# A nanobody against a pyridoxamine 5'-phosphate oxidase domain protein

Target sequence: MNLSKQQQDTILRASSKALATYSDIHGLNVVPVSTINMVNHHVVLCNYFMNKTHENIVHDHHVALACWSDGCGIQMKGTAQYHESGDLFEHMREGVARIHPERTLRGIIVITVDHIFDISLPNGV

Starting nanobody (VHH) sequence: QVQLVESGGGLVQAGGSLRLSCAASGFTLSDADNAWYRQAPGKEREWVAAIEIGDGSTKYADSVKGRFTISRDNAKNTVYLQMNSLKPEDTAVYYCYVFGELEYWGQGTQVTVSA

Predicted structure:
Amino acid sequence: MNLSKQQQDTILRASSKALATYSDIHGLNVVPVSTINMVNHHVVLCNYFMNKTHENIVHDHHVALACWSDGCGIQMKGTAQYHESGDLFEHMREGVARIHPERTLRGIIVITVDHIFDISLPNGV
Amino acid sequence: QVQLVESGGGLVQAGGSLRLSCAASGFTLSDADNAWYRQAPGKEREWVAAIEIGDGSTKYADSVKGRFTISRDNAKNTVYLQMNSLKPEDTAVYYCYVFGELEYWGQGTQVTVSA
């Protein structure tokens, strides 16, 4: 789906992000994520240290991602593809190396978003 | 069309301070990671500092830790590098780098630190 500018800003600017995956092999798995980018309405996550998450995505592409800051946030659901090569991977690898010279990009997770939900705290809480 | 314009360079005596600015147009800096690089004559570009989107986490090269501070003013769409206790070794052209959907480099601003 095409994301609104406000939805993109919320995703990119969130201080906390968590990715949920599942497969018959590892069951449910939830990991924090740090590096996030937005390329042509796709959410792009960086894999530095993930193992079970990578394997879950290969076997079952369904994912959920929560992004939040200070009581404001969104949850998204969609499908993910994992890449360790190709033009988008190389773009991410070069940019990550220039921002975080201490990290090695193992792969990227490209999420096509199907649904978005507001998970912000109610007013007056 | 994205433009990055660095300013605030110049000649300063050792021990002095400068603040570099990188003003962006055509792009929102808070949607991307930002970094400062520098290049002394005859040397490769050297990473100096970075500020991440999201929580605004900052990182510094060991050679500048405690002396330099990267920051961002979202209202002005500008990233800064505050440089204190400058040394002759800090003499370089300083470049703003932005990594988001696309990557961009500024044209650079000269910093010269005299003994």

The target is a pyridoxamine 5'-phosphate oxidase N-terminal domain-containing protein from a Patescibacteria bacterium. Its site includes a helix carrying H91 to I99, the following loop from H100 to R103, a strand around N37, and another helix carrying D9, L12 and R13.

All structures and outcomes here are computed, and none comes from an experiment. Numbering runs sequentially along each chain, without an antibody scheme. Every substitution is made in the binder, on the best design so far, called the template.

## Mutant 1

Binder D33, in CDR1, rests against target I99. What follows from D to E at position 33?

Prediction: The mutant comes out about level, and the template stays. E33 still touches target I99, while binder E52 loses its hydrogen bond to target H100. The added length finds no new partner here.

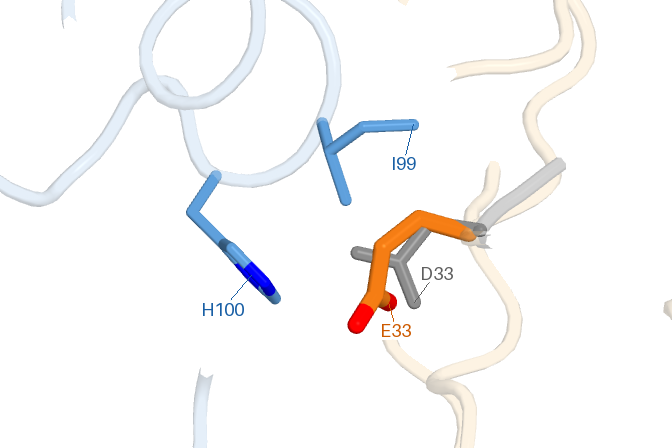
D to E at position 33, with the old side chain gray, the new one orange, and target I99 and H100 blue. These views use one predicted model apiece and draw its polar contacts as dashes; the text goes by what most predictions agree on, which may be fewer bonds.

## Mutant 2

Binder E52, in CDR2, lies against target H100, hydrogen-bonds to it and forms a salt bridge with target R103. How does D fare in its place (E to D at position 52)?

Prediction: The effect is negative, so E52 stays. D52 keeps the hydrogen bond but loses the packing and the salt bridge. Aspartate is one carbon shorter and probably cannot reach the arginine.

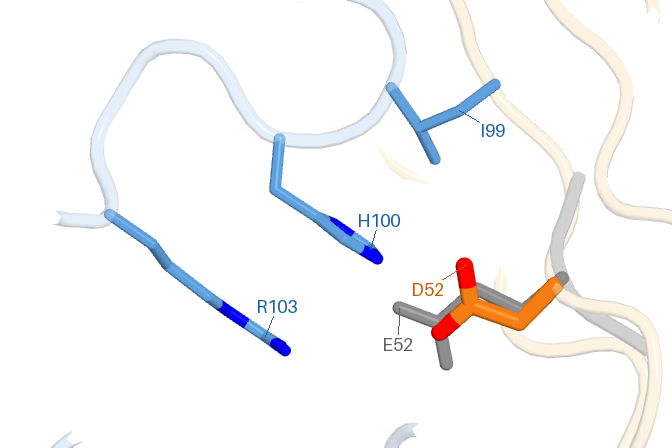
E to D at position 52, with target I99, H100 and R103.

## Mutant 3

Binder D55, in CDR2, sits against target S15, and binder L102, in CDR3, grazes target H91. What comes of combining D to S at position 55 with L to H at position 102?

Prediction: The pair comes out ahead and enters the template. S55 only brushes target A14 and S15, H102 remains marginal at target H91, and binder E52 loses its hydrogen bond to target H100. These contacts do not explain the gain, and neither substitution can be credited alone.

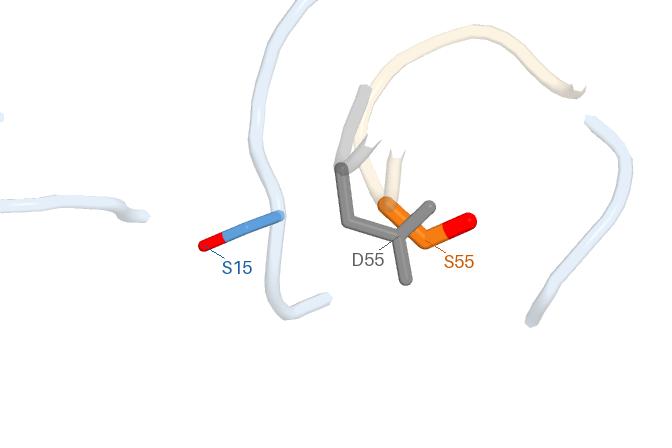
D to S at position 55, with target S15.

## Mutant 4

Binder K59, in CDR2, hydrogen-bonds to target H100 and forms a salt bridge with target E102, close to the like charge of target R103. Binder Y97, in CDR3, lies on target R98 and I99. What happens with K to E at position 59 plus Y to Q at position 97?

Prediction: By the model, this mutant is far less likely to bind, and it is dropped. It cannot be placed reliably on the target. Repulsion from target E102, loss of the aromatic packing, or both could be responsible.

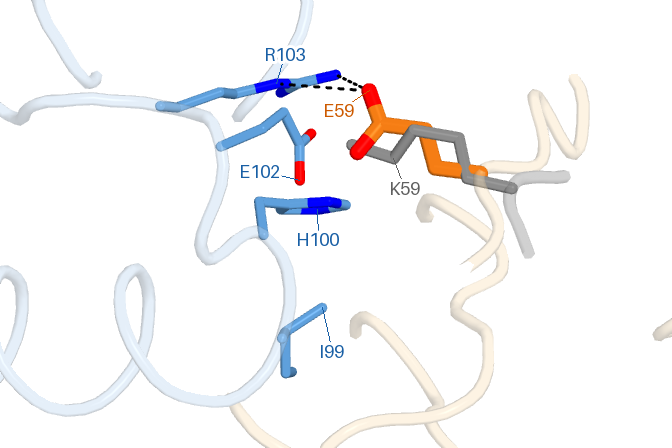
K to E at position 59, with target I99, H100, E102 and R103.

## Mutant 5

Binder F99, in CDR3, nestles against target H91, M92, G95 and I99. What does F to L at position 99 do?

Prediction: The mutant falls far behind, and F99 stays. No dependable arrangement of the complex emerges. Leucine is also hydrophobic, which suggests that this helix face needs the size or flat shape of the ring.

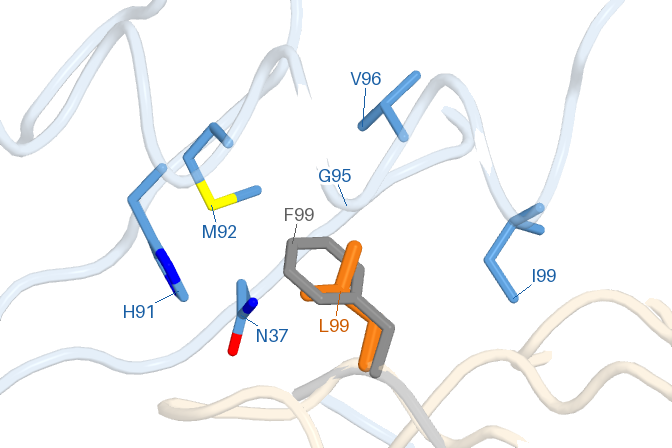
F to L at position 99, with target H91, M92, G95, V96 and I99.

## Mutant 6

Binder E103, in CDR3, forms a salt bridge with target R98 but sits near the negative target E94. How does E to Q at position 103 turn out?

Prediction: It is computed to be favorable, and Q103 joins the template. The amide hydrogen-bonds to target R98 and to the backbone and side chain of target H91, against which it also packs. Elsewhere, binder E52 regains its bond to target H100, binder F99 reaches target V96, and binder W105 meets target R98. Removing the charge probably relieves repulsion while preserving polar contacts.

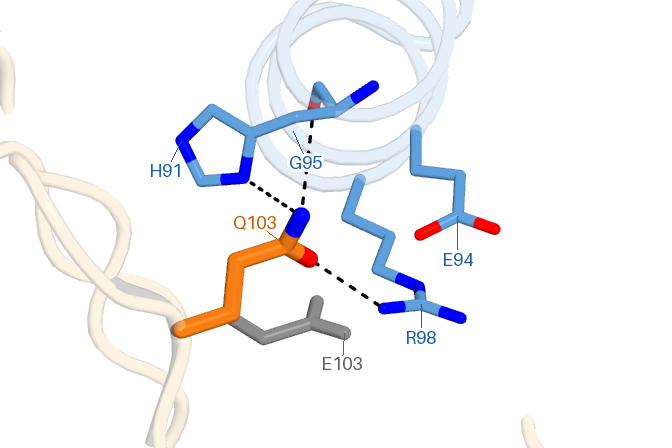
E to Q at position 103, with target H91, E94, G95 and R98.

## Mutant 7

In CDR2, binder I53 leans on target L12, while binder G54 skims target L12 to S15. What results from I to V at position 53 with G to K at position 54?

Prediction: The pair comes out behind and is not kept. K54 lies against target R13, but V53 has no consistent contact, and binder E101 loses its backbone hydrogen bond to target N37. Either the shorter valine or the loss of glycine's flexibility may be at fault.

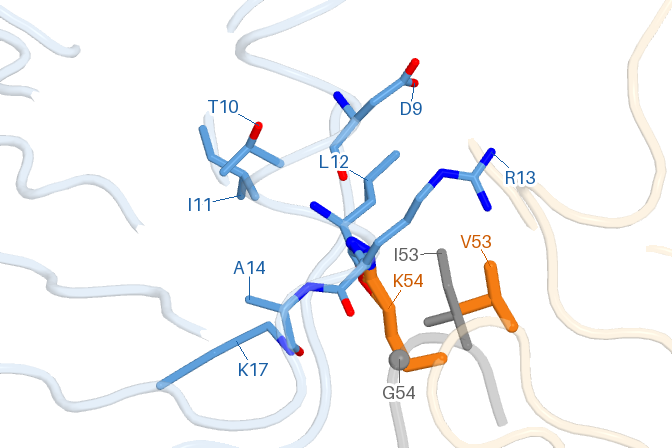
I to V at position 53 and G to K at position 54, with target D9 to A14 and K17.

## Mutant 8

Binder E101, in CDR3, uses its backbone to hydrogen-bond to target N37 and H91. Its side chain touches target V39 and bonds to the backbone of target N40. What is the effect of E to L at position 101?

Prediction: The effect is strongly negative, so E101 remains. L101 keeps the contacts with target V39 and H91 but loses the bonds to N37 and N40. Leucine's side chain cannot accept a hydrogen bond, and losing that anchor may shift the loop.

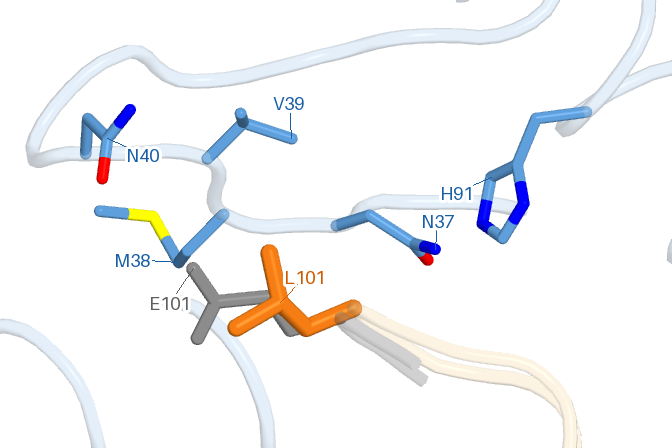
E to L at position 101, with target N37 to N40 and H91.

## Mutant 9

Binder I53 contacts target L12. Does I to L at position 53 make a difference?

Prediction: The mutant is about as likely to bind, by the model, and I53 stays. L53 also contacts target L12, although binder E52 loses its bond to target H100. The equally sized hydrophobic side chains seem to do the same job.

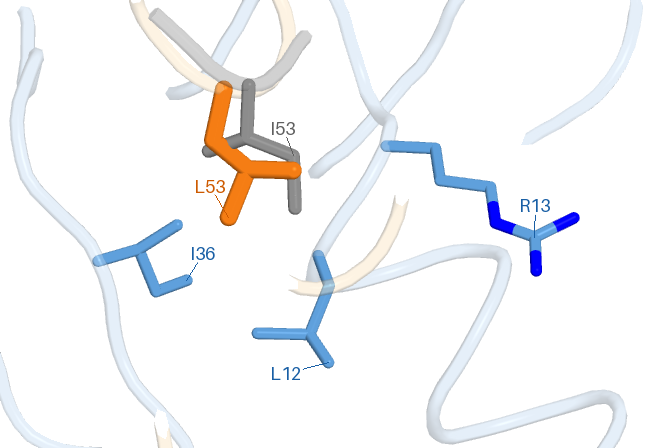
I to L at position 53, with target L12, R13 and I36.

## Mutant 10

Binder D31, in CDR1, forms salt bridges with target K5 and R13, close to the negative target D9. What happens with D to T at position 31?

Prediction: The effect is roughly neutral, and the template is unchanged. T31 trades the salt bridges for packing against target L12, and binder G100 loses its backbone bond to target H91. The new packing and reduced repulsion may offset those losses.

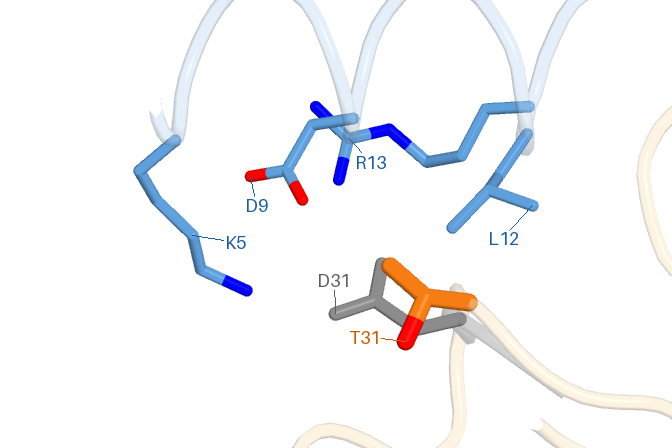
D to T at position 31, with target K5, D9, L12 and R13.

## Mutant 11

Binder D31 still pairs with target K5 and R13, beside target D9. How does D to H at position 31 fare?

Prediction: This mutant comes out ahead and becomes the template. H31 hydrogen-bonds to target D9 and packs against D9 and L12, while binder E52 loses its bond to target H100. Turning a repelling neighbor into a partner plausibly outweighs the lost salt bridges.

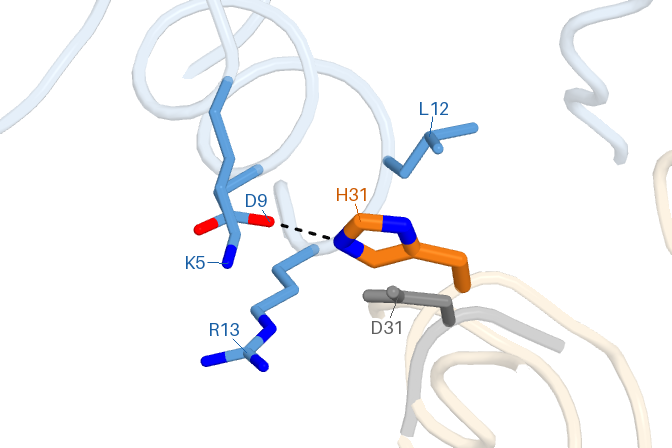
D to H at position 31, with target K5, D9, L12 and R13.

## Mutant 12

Binder D33 rests on target I99 in a template that now carries H31, S55, H102 and Q103. What does D to E at position 33 do here?

Prediction: The substitution is computed to be favorable and is carried forward. E33 keeps its contact with target I99 and adds packing and a hydrogen bond with target H100.

In mutant 1, the same substitution was neutral and cost binder E52 its bond to that histidine. This template already lacks that bond, which may leave the histidine free for E33. A substitution's value can depend on the sequence around it.

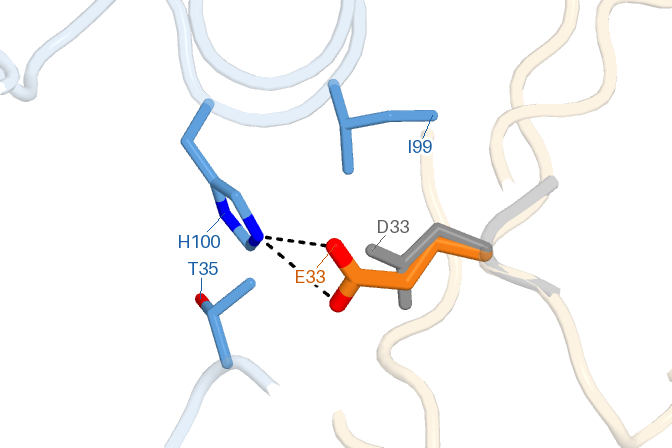
D to E at position 33, with target T35, I99 and H100.

## Mutant 13

Binder N34, in CDR1, makes only glancing contact with target I99. What follows from N to E at position 34?

Prediction: Little changes, and N34 stays. E34 is likewise at the fringe of target I99, so the added charge apparently has no partner across the interface.

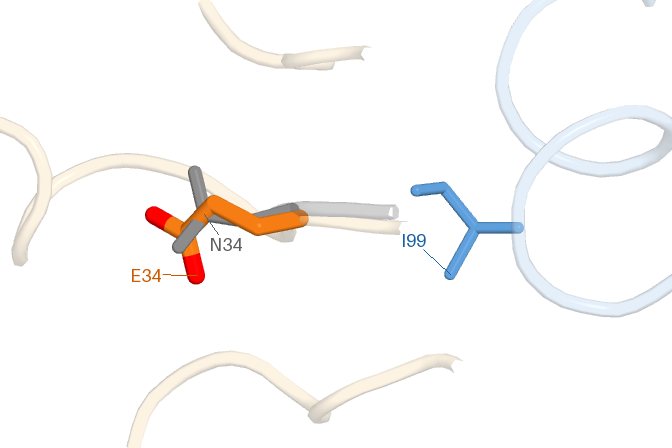
N to E at position 34, with target I99.

## Mutant 14

Binder F99 fits against target H91, M92, G95, V96 and I99, and the backbone of binder G100 hydrogen-bonds to target N37 and H91. What comes of F to Y at position 99 with G to P at position 100?

Prediction: The pair is computed to be highly unfavorable and is discarded. The model finds no reliable placement for it. Tyrosine's hydroxyl may crowd the helix, while proline restricts the backbone and removes its amide hydrogen. Their effects cannot be separated here.

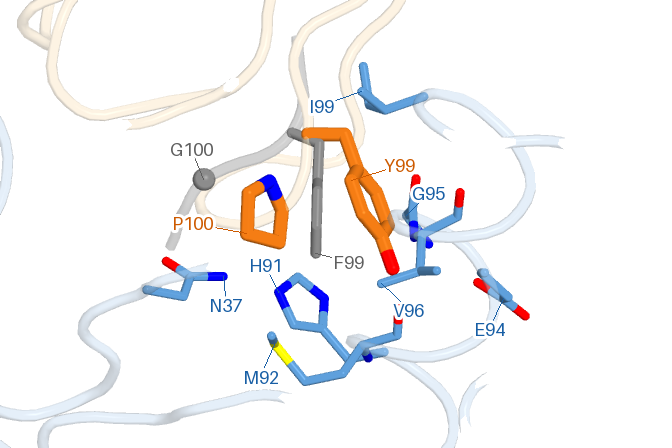
F to Y at position 99 and G to P at position 100, laid onto the template's pose, with target N37, H91, M92, G95, V96 and I99.

## Mutant 15

The ring of binder F99 covers target H91, M92, G95, V96 and I99. How does F to I at position 99 turn out?

Prediction: The mutant comes out far behind, so F99 is retained. Isoleucine reaches target H91, G95 and I99 but misses M92 and V96. Binder Q103 gains a bond to target E94 but loses one to the target H91 backbone, and binder E33 and W47 also lose contacts. Like leucine, isoleucine probably fills too little of the ring's space.

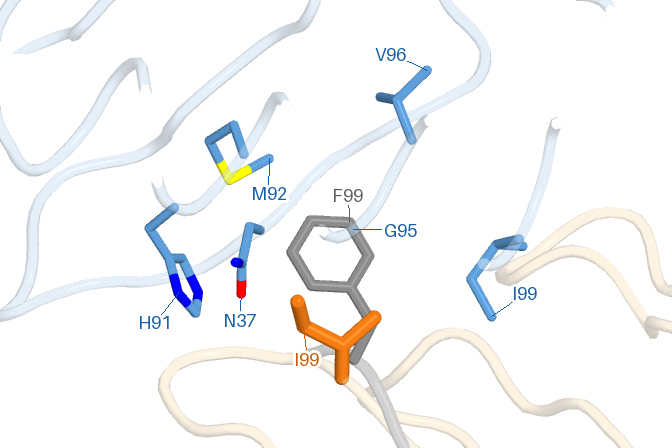
F to I at position 99, with target H91, M92, G95, V96 and I99.

## Mutant 16

Binder G100 bonds through its backbone to target N37 and H91. What is the effect of G to S at position 100?

Prediction: The effect is negative, and glycine stays. S100 keeps only the bond to target N37. Binder E101 loses its bond to target N40, binder Q103 a bond to target H91, and binder E33 its packing on target H100, although binder K59 gains packing on target E102. Even a small side chain seems to disturb how CDR3 sits.

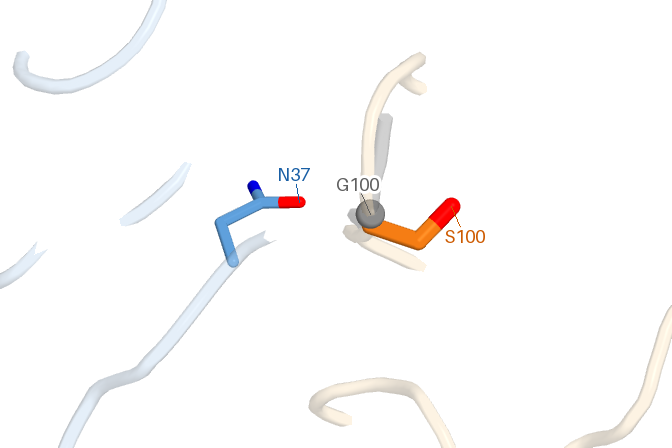
G to S at position 100, with target N37.

## Mutant 17

Binder G100 again starts with backbone bonds to target N37 and H91. What about G to T at position 100?

Prediction: By the model, binding is far less likely, and the template stands. T100 bonds only to target N37. Binder Y97 and Q103 gain contacts with target G95, but binder E33, I53 and E101 lose contacts with target H100, L12 and N40, respectively. Branched threonine probably distorts the loop more than serine does.

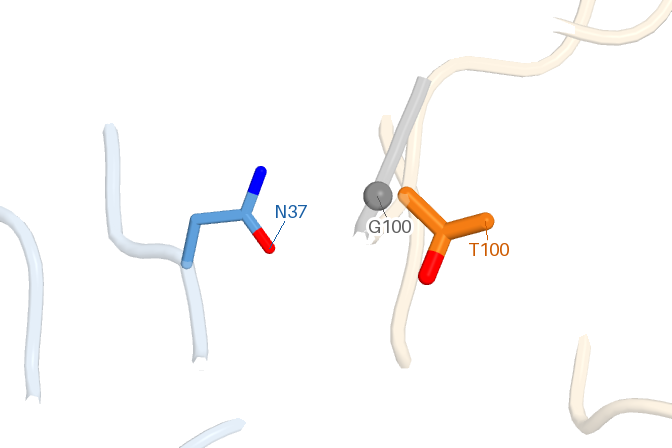
G to T at position 100, with target N37.

## Mutant 18

Binder H31 hydrogen-bonds to target D9 and lies against target D9, L12 and R13. What does H to M at position 31 do?

Prediction: The mutant comes out behind, so H31 stays. M31 touches target Q8 and L12 but gives up D9 and R13. Binder E33 and I53 lose packing on target H100 and I36, respectively. As with threonine, packing without the bond to target D9 appears to offer less than histidine does.

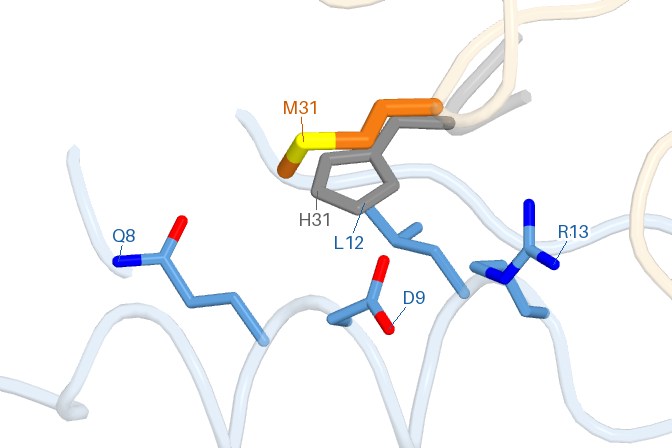
H to M at position 31, with target Q8, D9, L12 and R13.

## The resulting design

Mutant 12 is the best overall and comes out far ahead of the start in the prediction. It carries D to H at position 31, D to E at position 33, D to S at position 55, L to H at position 102 and E to Q at position 103.

Final sequence: QVQLVESGGGLVQAGGSLRLSCAASGFTLSHAENAWYRQAPGKEREWVAAIEIGSGSTKYADSVKGRFTISRDNAKNTVYLQMNSLKPEDTAVYYCYVFGEHQYWGQGTQVTVSA

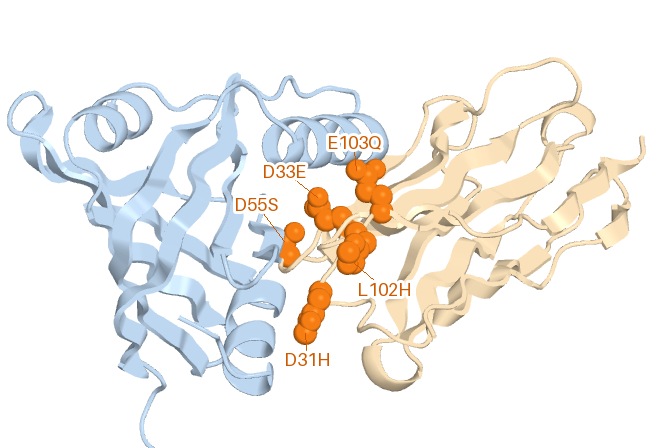
The whole final complex, with the target pale blue, the binder pale orange and the side chains that differ from the start as orange spheres.

## What this target wants from a binder

The predictions favor a CDR3 with phenylalanine at 99 against the target helix, glycine at 100 for a close backbone approach, and glutamate at 101 bonded to the target N40 backbone. At binder position 103, they prefer a neutral amide to an acid near target E94.

In CDR1 and CDR2, they favor histidine at 31 to engage target D9, glutamate at 52 to reach target R103 and, in the later template, glutamate at 33 to reach target H100. Isoleucine or leucine at 53 covers target L12. Binder S55 and H102 are supported only as a pair, as is keeping K59 and Y97. The binder's framework Y37 and W47 also contact the site but are untested.

The predictions argue against smaller aliphatic residues at binder position 99, added side chains at 100, a shorter acid at 52, and hydrophobic replacements for the hydrogen-bonding residues at 31 and 101.